Designing a minibinder against Yersinia EvgA

The target is the positive transcription regulator EvgA from Yersinia, possibly a single domain of it, and the binder is a helical protein of 92 residues.

Target sequence: MEVKQVIIQHPCAYTRISIERILKKTLNNESVNIASSVSSIADCHDHLVRFPVTHLVILNLHGEDYTSGDSLSLIVDWLRIHRPSCRVIVIANDFCLNLIKHYFHGVEQVQAVIAQNAPLSHFVTLLKRVFSKPVTPYKKQSYILSKRERTVLALLLQGKSNNDIAVYLQLSNKTISCHKRSAMGKLGIPTLQPMFMNVGIVTHLLNDLIAEV

Starting design: HSREELRRLFEELLRGFPIDDLPLVLILFQLYPVLKEQGKFEEFARALGFTEEAARAFEEIIEILEERGYDEEEMYREFHRHILAYAARRGR

Predicted complex (target, then binder):
């Protein structure tokens, strides 16, 4: 197996040093090379350009990175196009974690989104398997509901049952359930629902989408 | 100017919204075409906790992005990015 080339981006130098030590211990010191360890996302991008073979990028995302969108575009667009086999681990603040996980849903190169304060054992566990699966070419996931999914949701919002919708659209109940399940995934409900607070009325409205399956 | 206008509208949309409820904006975005067709957008936005000012800002943002030639995927990504930026400023 070739030596894995890793780039680490994090504003805190002590954190970068800690990540380097954990990587070399977890993945064997002779199997990993820290090609670059940088503070800023701009430097990370410059070094990705300079180092055409990079197997893993560990990125920190924080408030300033979201304002410009450069970090997000680097991961979703640039790396997908120019480094399709490169794996990404995202370190983020705990308060945004599920929003960031949802942002990267279907971005196959993102192997994990972890909290800055995550236990060391969690990070070690992720690193042990980061190279265990191939990164295959993937299609950018659409979050946009299909026409049929929108039609099913519109009828649910009118108070119609699954059976009524099935009769109306001349489809099986199974097909209606499949459309509901697909819509739930696109709405981000599995990832975002733990964030919802004080949304009792909204939870009730969404329960028809959830309860069927 | 137009970047500043868009940023102001997103601030107005997200202002006063608890950080934990910000994902509801993304759900509202996904449902918007259906809700608008049914004439239920304002009612549903209120149920999600949006003020009238936030609901107007939501629609103005969509109009601006559509005028700039954004497709639905691009608009969704813009909403998501602005929500992340706002949450990061609030959560620090």
């Amino acid at each position: 197996m070739e030596v894995k080339q890793v780039i680490i981006q994090h504003p805190c130098a002590y954190t970068r040093i800690s990540i380097e030590r954990i990587l070399k211990k977890t993945l064997n010191n002779e199997s990993v090379n820290i090609a670059s360890s940088v503070s800023s996302i701009a430097d990370c991008h410059d070094h990705l350009v300079r180092f055409p073979v990079t197997h893993l990028v560990i990125l920190n995302l924080h408030g300033e990175d979201y304002t410009s969108g450069d970090s997000l575009s680097l991961i979703v667009d640039w790396l997908r196009i120019h480094r399709p086999s490169c794996r990404v681990i995202v370190i983020a603040n705990d308060f945004c974690l599920n929003l960031i996980k949802h942002y990267f849903h279907g971005v196959e190169q993102v192997q994990a989104v972890i909290a800055q304060n995550a236990p060391l054992s969690h990070f070690v566990t992720l690193l042990k398997r980061v190279f265990s699966k191939p990164v295959t070419p993937y299609k950018k996931q659409s979050y946009i509901l299909s026409k049929r999914e929108r039609t099913v949701l519109a009828l649910l919002l009118q108070g119609k049952s699954n059976n009524d919708i099935a009769v109306y659209l001349q489809l099986s109940n199974k097909t209606i359930s499949c459309h509901k399940r697909s819509a739930m995934g696109k709405l981000g409900i599995p990832t975002l629902q733990p964030m919802f607070m004080n949304v009792g009325i909204v939870t009730h409205l969404l329960n028809d989408l959830i309860a069927e399956v | 100017h137009s970047r500043e206008e868009l940023r102001r509208l997103f601030e107005e949309l997200l202002r006063g919204f608890p950080i934990d409820d910000l994902p509801l904006v993304l759900i509202l975005f996904q449902l918007y075409p259906v809700l608008k067709e049914q004439g239920k957008f304002e009612e549903f936005a209120r149920a999600l906790g949006f003020t009238e000012e936030a609901a107007r800002a939501f629609e103005e943002i969509i109009e601006i992005l559509e005028e700039r030639g954004y497709d639905e995927e691009e608009m969704y990504r813009e909403f998501h990015r602005h929500i992340l930026a706002y949450a990061a400023r609030r959560g620090r």

The design sits on the target mainly through helices 2 and 5. In helix 2, Q30 hydrogen-bonds to the backbone of target Y143 and K186, while P33 and V34 rest against target R150. In helix 5, E72 forms a salt bridge with that arginine, and L84 nestles among target Y66, L99, I100 and Y103. Helix 3 sets F44 and L48 against target L205 and V202, respectively.

All structures here are computed, and so is every verdict on whether an edit strengthens, weakens or maintains binding. Each mutant is made from the baseline, the best design so far, and compared with it. Edits always name binder residues.

1. What happens with L26T, in helix 2? Result: The mutant ranks lower. Leucine and threonine both only graze target H102, and binder Y76 gains contact with target I144, so the contacts do not explain the drop. Threonine's weaker preference for helices may play a part.

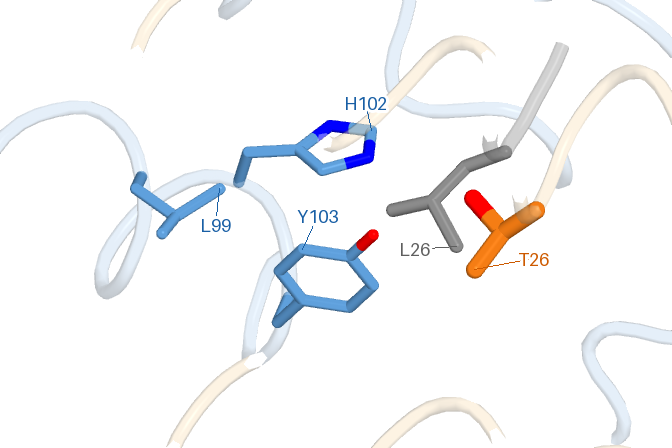
L26T is shown near target L99, H102 and Y103, with the old side chain gray, the new one orange and target residues blue, as in all close-ups. In every panel, a dashed line is a polar contact in that particular model; the text goes by what most predictions agree on, which may be fewer bonds.

2. How do Q30M in helix 2 and E72V and R81H in helix 5 fare together? Result: They rank far lower, and the binder cannot be placed reliably. Methionine cannot reproduce Q30's hydrogen bonds, valine cannot pair with target R150, and histidine is shorter than the arginine that reaches the backbone of target Y66 and T67. Any of these could matter.

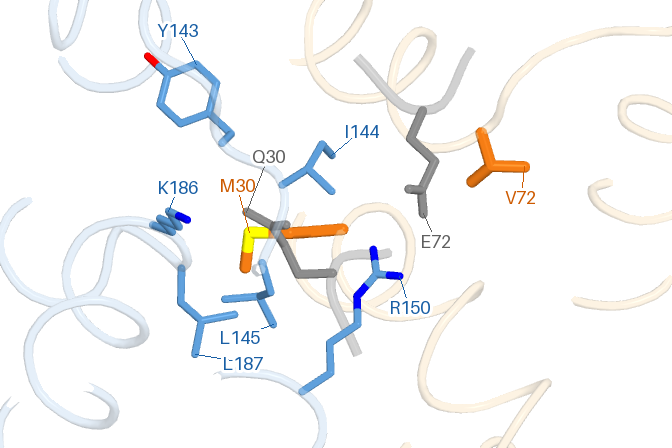
Q30M and E72V are overlaid on the earlier pose, near target Y143, I144, R150 and K186.

3. What does L48F do in helix 3? Result: It ranks higher and becomes the baseline. The leucine lies against target V202, whereas the phenylalanine only brushes target L157. Binder L31, F44 and Y76 gain contacts with target L153, L157 and I144, respectively, so the ring may help indirectly by settling other side chains against the target.

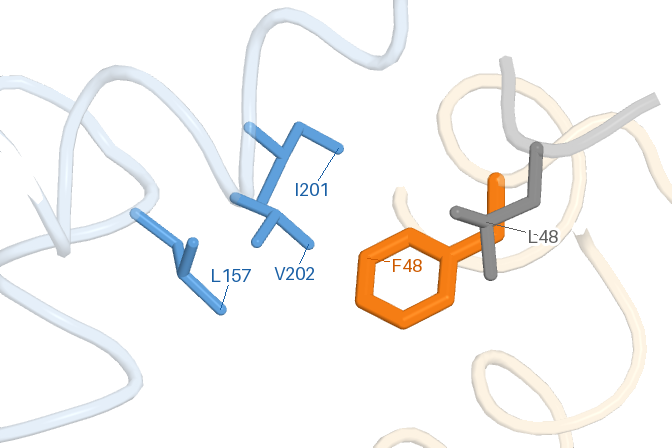
L48F is shown with target L157, I201 and V202.

4. What comes of I19M in helix 2, F48M in helix 3 and E72R in helix 5? Result: This mutant ranks far lower, with no dependable binding position. I19 and F48 touch the target only lightly in the baseline, but E72 pairs with target R150. Replacing that attraction with like charges is a plausible cause, though the edits are not separated.

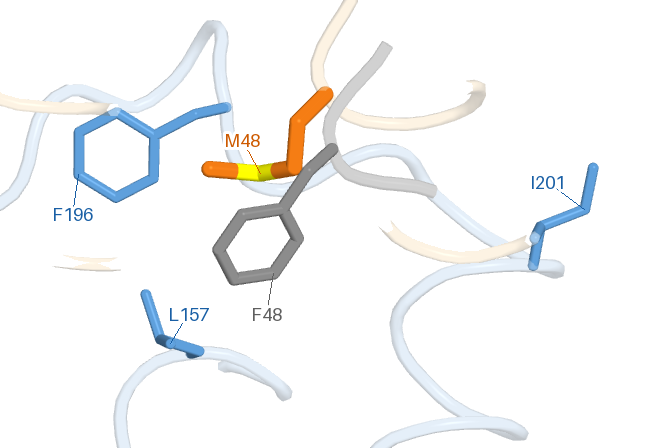
F48M is shown with target L157, F196 and I201.

5. What about I19V, P23I and L31E, all in helix 2? Result: The trio ranks far lower, and its placement is uncertain. In the baseline, I19 skims target M195, P23 fits against target L99, L192, M195 and F196, and L31 meets target R150, L153 and A154. A bulkier residue at 23 or a charge in the largely nonpolar setting of 31 could disturb the fit.

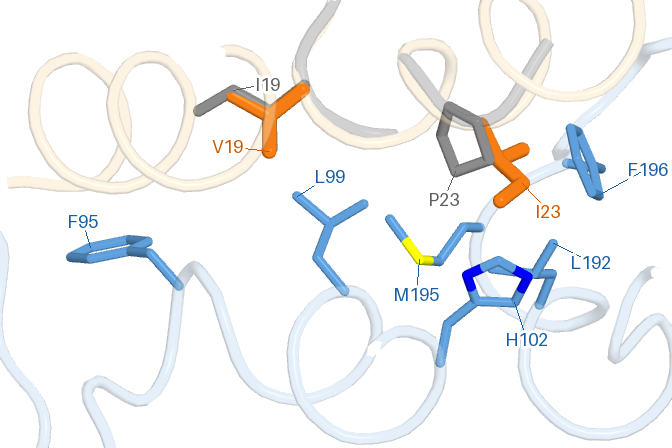
P23I and I19V are overlaid on the earlier pose, near target F95, L99, L192, M195 and F196.

6. How does H80F, in helix 5, compare? Result: It ranks about level, and the baseline stays. The histidine hydrogen-bonds to target H102 and lies against target Y103. Phenylalanine gives up H102, keeps Y103 and adds target L99, while binder I27 reaches target L187. The new nonpolar contact seems to offset the lost bond.

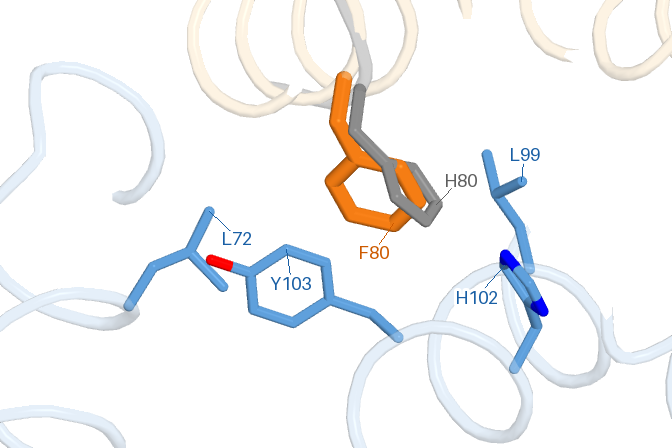
H80F is shown with target L72, L99, H102 and Y103.

7. What follows from D20E and Q30T in helix 2, with R81Y in helix 5? Result: The mutant ranks far lower. Position 20 lets go of target M195. Threonine at 30 still touches target L145 but lacks the glutamine's hydrogen bonds to the backbone of target Y143 and L145. Tyrosine at 81 trades bonds to target Y66 and T67 for contact with target G69 and Y103. The lost hydrogen bonds may be the main cost, though binder P23 also loses target L192 and F196.

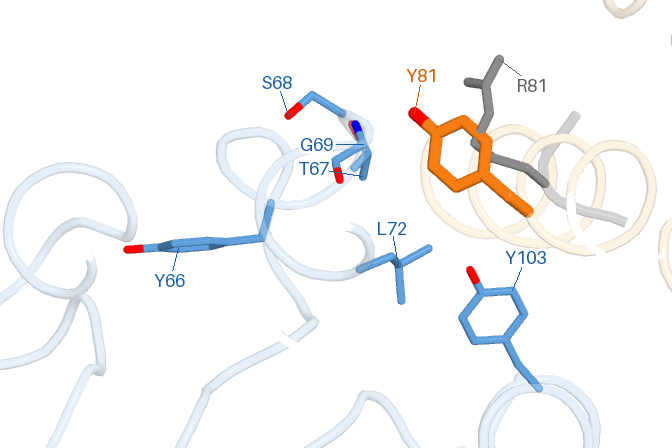
R81Y is shown with target Y66, T67, G69, L72 and Y103.

8. Where do F48M in helix 3, A85T in helix 5 and R92Q at the binder's tip leave the design? Result: It ranks far lower. Positions 48 and 92 swap one faint contact for another. Threonine at 85 loses the alanine's fit against target Y66, and binder R81 stops bonding to the backbone of target Y66 and T67. The branched threonine may push this target loop away, but its effect is not isolated.

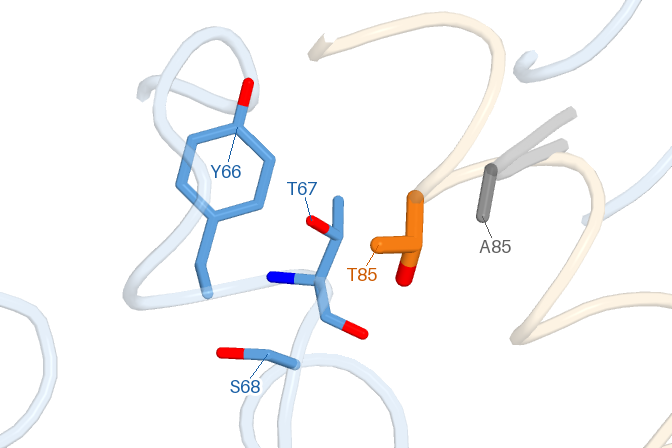
A85T is shown with target Y66, T67 and S68.

9. What is the effect of L24Y, in helix 2? Result: It ranks lower. The leucine rests against target F196 and V199, while the tyrosine meets target M195 instead. Binder P23 loses target L192, and binder I19 gains target F95. In this baseline's pose, the larger ring appears to rearrange the nonpolar patch unfavorably.

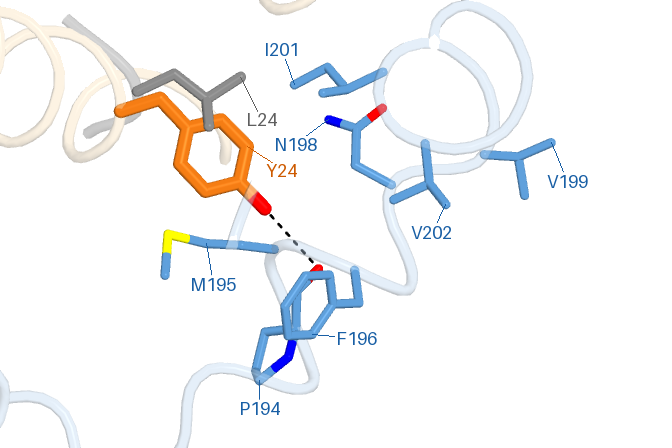
L24Y is shown with target M195, F196, V199 and V202.

10. How does E72K, in helix 5, turn out? Result: This single edit ranks far lower. Lysine keeps the contact with target I144 but loses the salt bridge to target R150. The backbone of binder Q30 also loses its hydrogen bond to R150, and binder I83 leaves target L99. The acid probably both attracts the arginine and holds it in position.

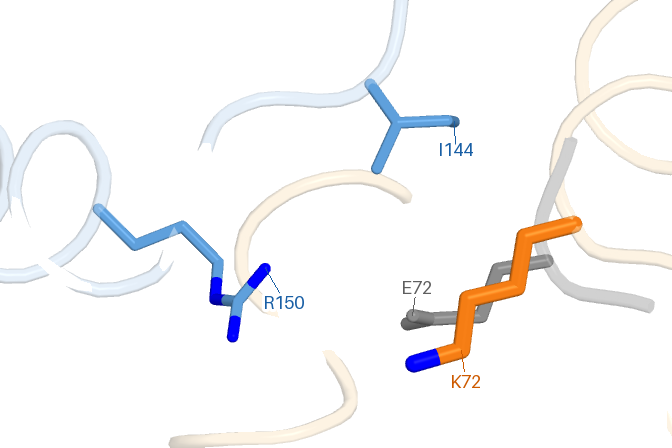
E72K is shown with target I144 and R150.

11. What do E37L and Q38V in helix 2 do alongside H80F in helix 5? Result: The mutant ranks higher, and all three edits enter the baseline. Leucine at 37 brushes target A154, where the glutamate has no lasting contact. Valine at 38 settles against target A154, L157 and Q158, whereas the glutamine only skims Q158. F80 again trades target H102 for L99.

The binder also shifts: its P23, L26 and I27 now meet target H102, and P23 leaves target L192, M195 and F196. Since H80F alone is neutral, the gain probably involves the more nonpolar end of helix 2, perhaps in concert with F80.

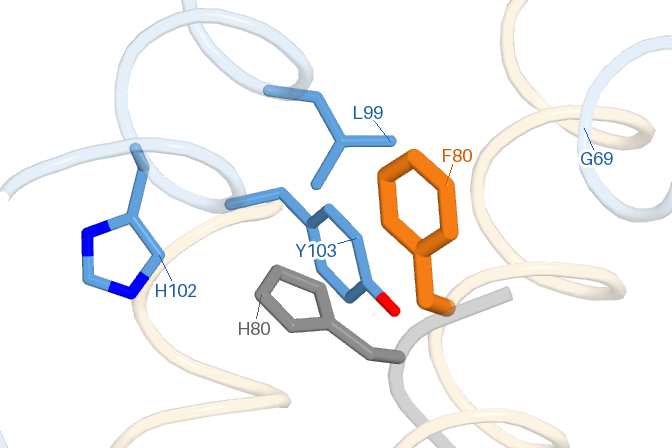
H80F is shown with target G69, L99, H102 and Y103.

12. What does I19Q bring to helix 2? Result: The ranking is essentially unchanged, and the edit is not kept. Isoleucine grazes target F95, and glutamine hydrogen-bonds to that residue's backbone. A bond at the edge of the interface may gain little over one to water.

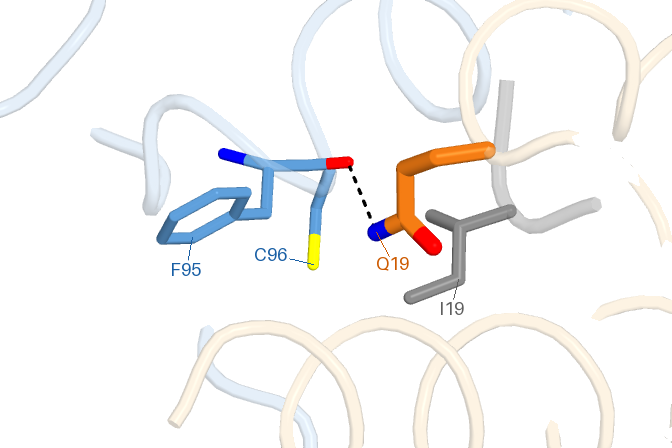
I19Q is shown with target F95 and C96.

13. How do I19Q and L24Y in helix 2 combine with E72D in helix 5? Result: They rank about even with the baseline, which stays. Q19 again bonds to target F95, and position 24 moves from target V202 to F196 and V199. Aspartate at 72 keeps both target I144 and the salt bridge to R150, suggesting that charge matters more than length. L24Y shows no net cost this time, perhaps because of the shifted pose or the accompanying edits.

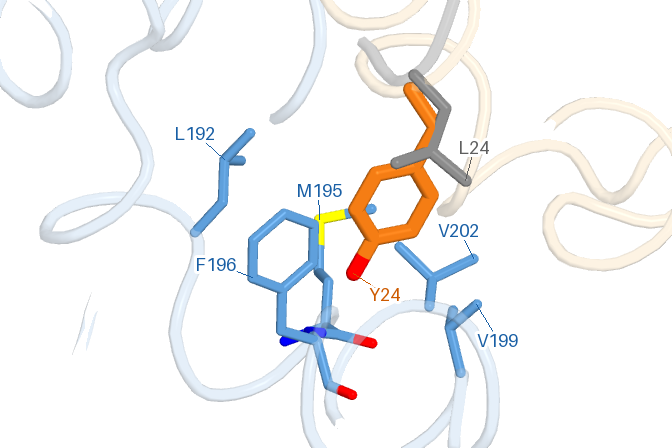
L24Y is shown with target L192, M195, F196, V199 and V202.

14. What happens with F48Y, in helix 3? Result: It ranks about the same and is not carried forward. In the current baseline the phenylalanine lies against target V202, while the tyrosine makes no persistent target contact. This fits the idea that a ring at 48 helps by supporting the binder's own shape.

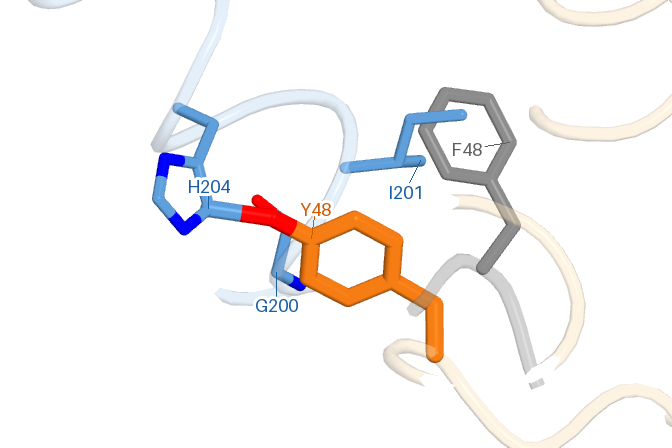
F48Y is shown near target G200, I201 and H204, with the old binder overlaid on the new pose.

15. What about F80M, R81N and L84I, all in helix 5? Result: The mutant ranks lower. Methionine at 80 keeps target Y103 but loses L99, and isoleucine at 84 keeps target L99 and I100 but loses L61 and C96. Asparagine at 81 hydrogen-bonds to target D70, where the arginine now has no stable partner. Binder E73 and Y76 also lose contacts. The thinner nonpolar packing seems to outweigh the new bond.

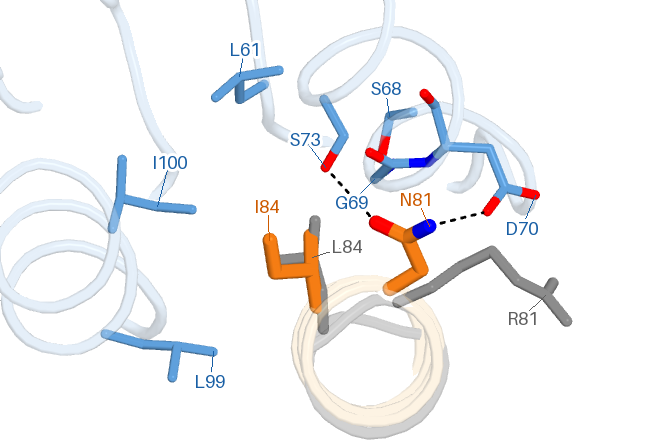
L84I and R81N are shown with target L61, G69, D70, L99 and I100.

16. How do Q30A in helix 2, A47R in helix 3 and Y76F in helix 5 fare? Result: Together they rank far lower. Alanine at 30 cannot hydrogen-bond to the backbone of target Y143 and K186 as the glutamine does. Position 47 stays at the fringe, and F76 preserves the contacts with target Y103 and Y143. Binder F48 loses target V202, and binder E73 loses its bond to target Y143. Q30A is the likeliest cause, though it is not tested alone.

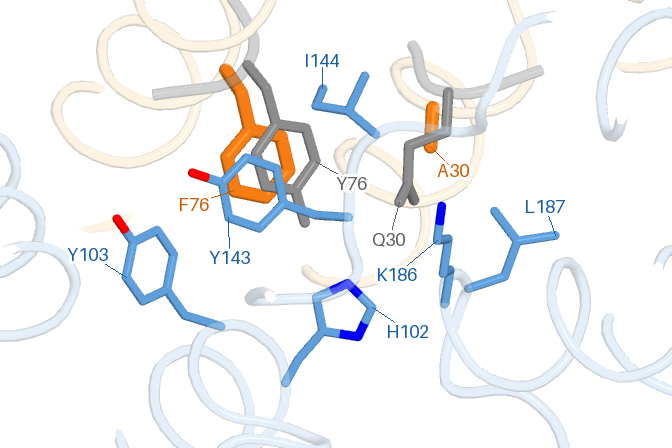
Y76F and Q30A are shown with target Y103, Y143, K186 and L187.

17. What comes of L35V in helix 2, with Y76H and I83G in helix 5? Result: This combination ranks far lower and has no trustworthy docked structure. In the baseline, L35 skims target L157, Y76 lies against target Y103 and Y143, and I83 meets target L99. All three side chains shrink, and glycine tends to weaken helices, so both packing and fold may suffer.

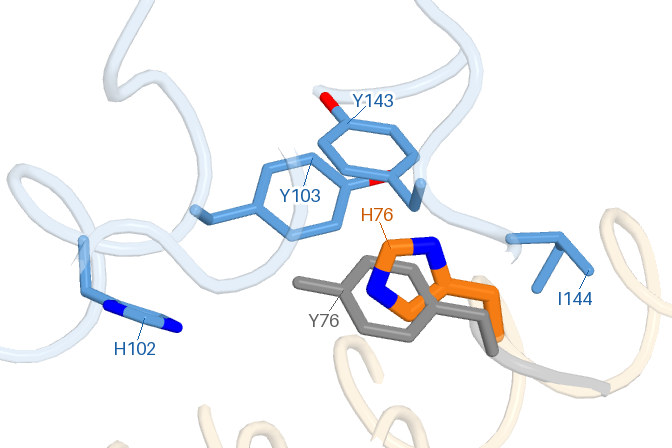
Y76H is overlaid on the earlier pose, near target H102, Y103, Y143 and I144.

18. What is the effect of L31Q in helix 2, K40R in helix 3 and L84F in helix 5? Result: The mutant ranks far lower, and where it sits is unclear. In the baseline, L31 touches target L187, K40 touches target L157, and L84 fits among target L61, C96, L99 and I100. Glutamine may be too polar at 31, or phenylalanine too large at 84, but the effects cannot be separated.

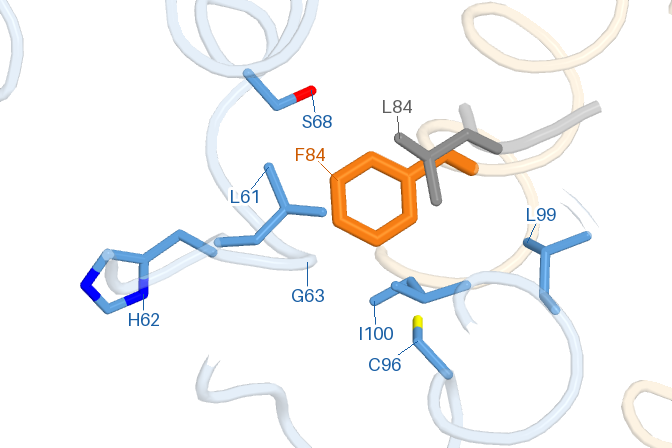
L84F is shown with target L61, C96, L99 and I100.

The best design overall is mutant 11, which carries E37L, Q38V, L48F and H80F. It ranks far higher than the start, and its interface is predicted with confidence.

Final design: HSREELRRLFEELLRGFPIDDLPLVLILFQLYPVLKLVGKFEEFARAFGFTEEAARAFEEIIEILEERGYDEEEMYREFFRHILAYAARRGR

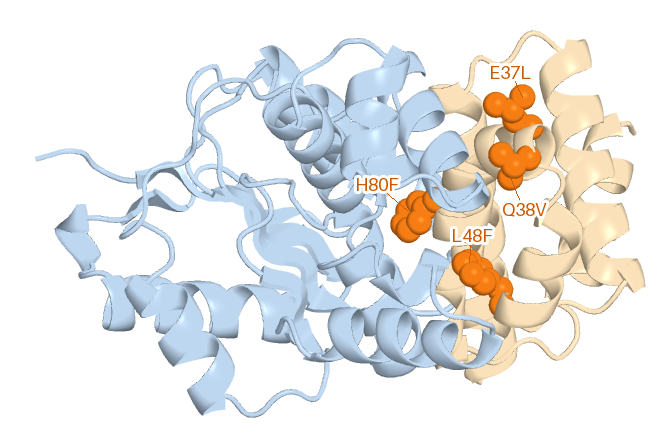
The final complex is shown with the target pale blue, the binder pale orange and the side chains that differ from the start as orange spheres.

What does this target want from a binder? The predictions favor polar anchors flanked by nonpolar packing. The clearest preference is an acid at binder position 72 to pair with target R150, with either glutamate or aspartate making the bridge. Glutamine at 30, reaching the backbone of target Y143 and K186, also appears important, although it is only ever changed along with other residues.

Around these anchors, the predictions favor nonpolar residues at binder positions 31, 34, 37 and 38, facing target L153, A154, L157 and L187, and an aromatic ring at 48. In helix 5, they favor rings at 76 and 80 against target Y103, isoleucine at 83 against target L99, and leucine at 84 in the pocket of target L61, C96, L99 and I100. Position 19 is more tolerant, and the fit of tyrosine at 24 depends on context.

The predictions argue against a positive charge at 72 and threonine at 26. Less directly, since the evidence comes from combined edits, they discourage replacing Q30, putting polar residues at 31, trimming side chains at 76 and 83, or reshaping L84.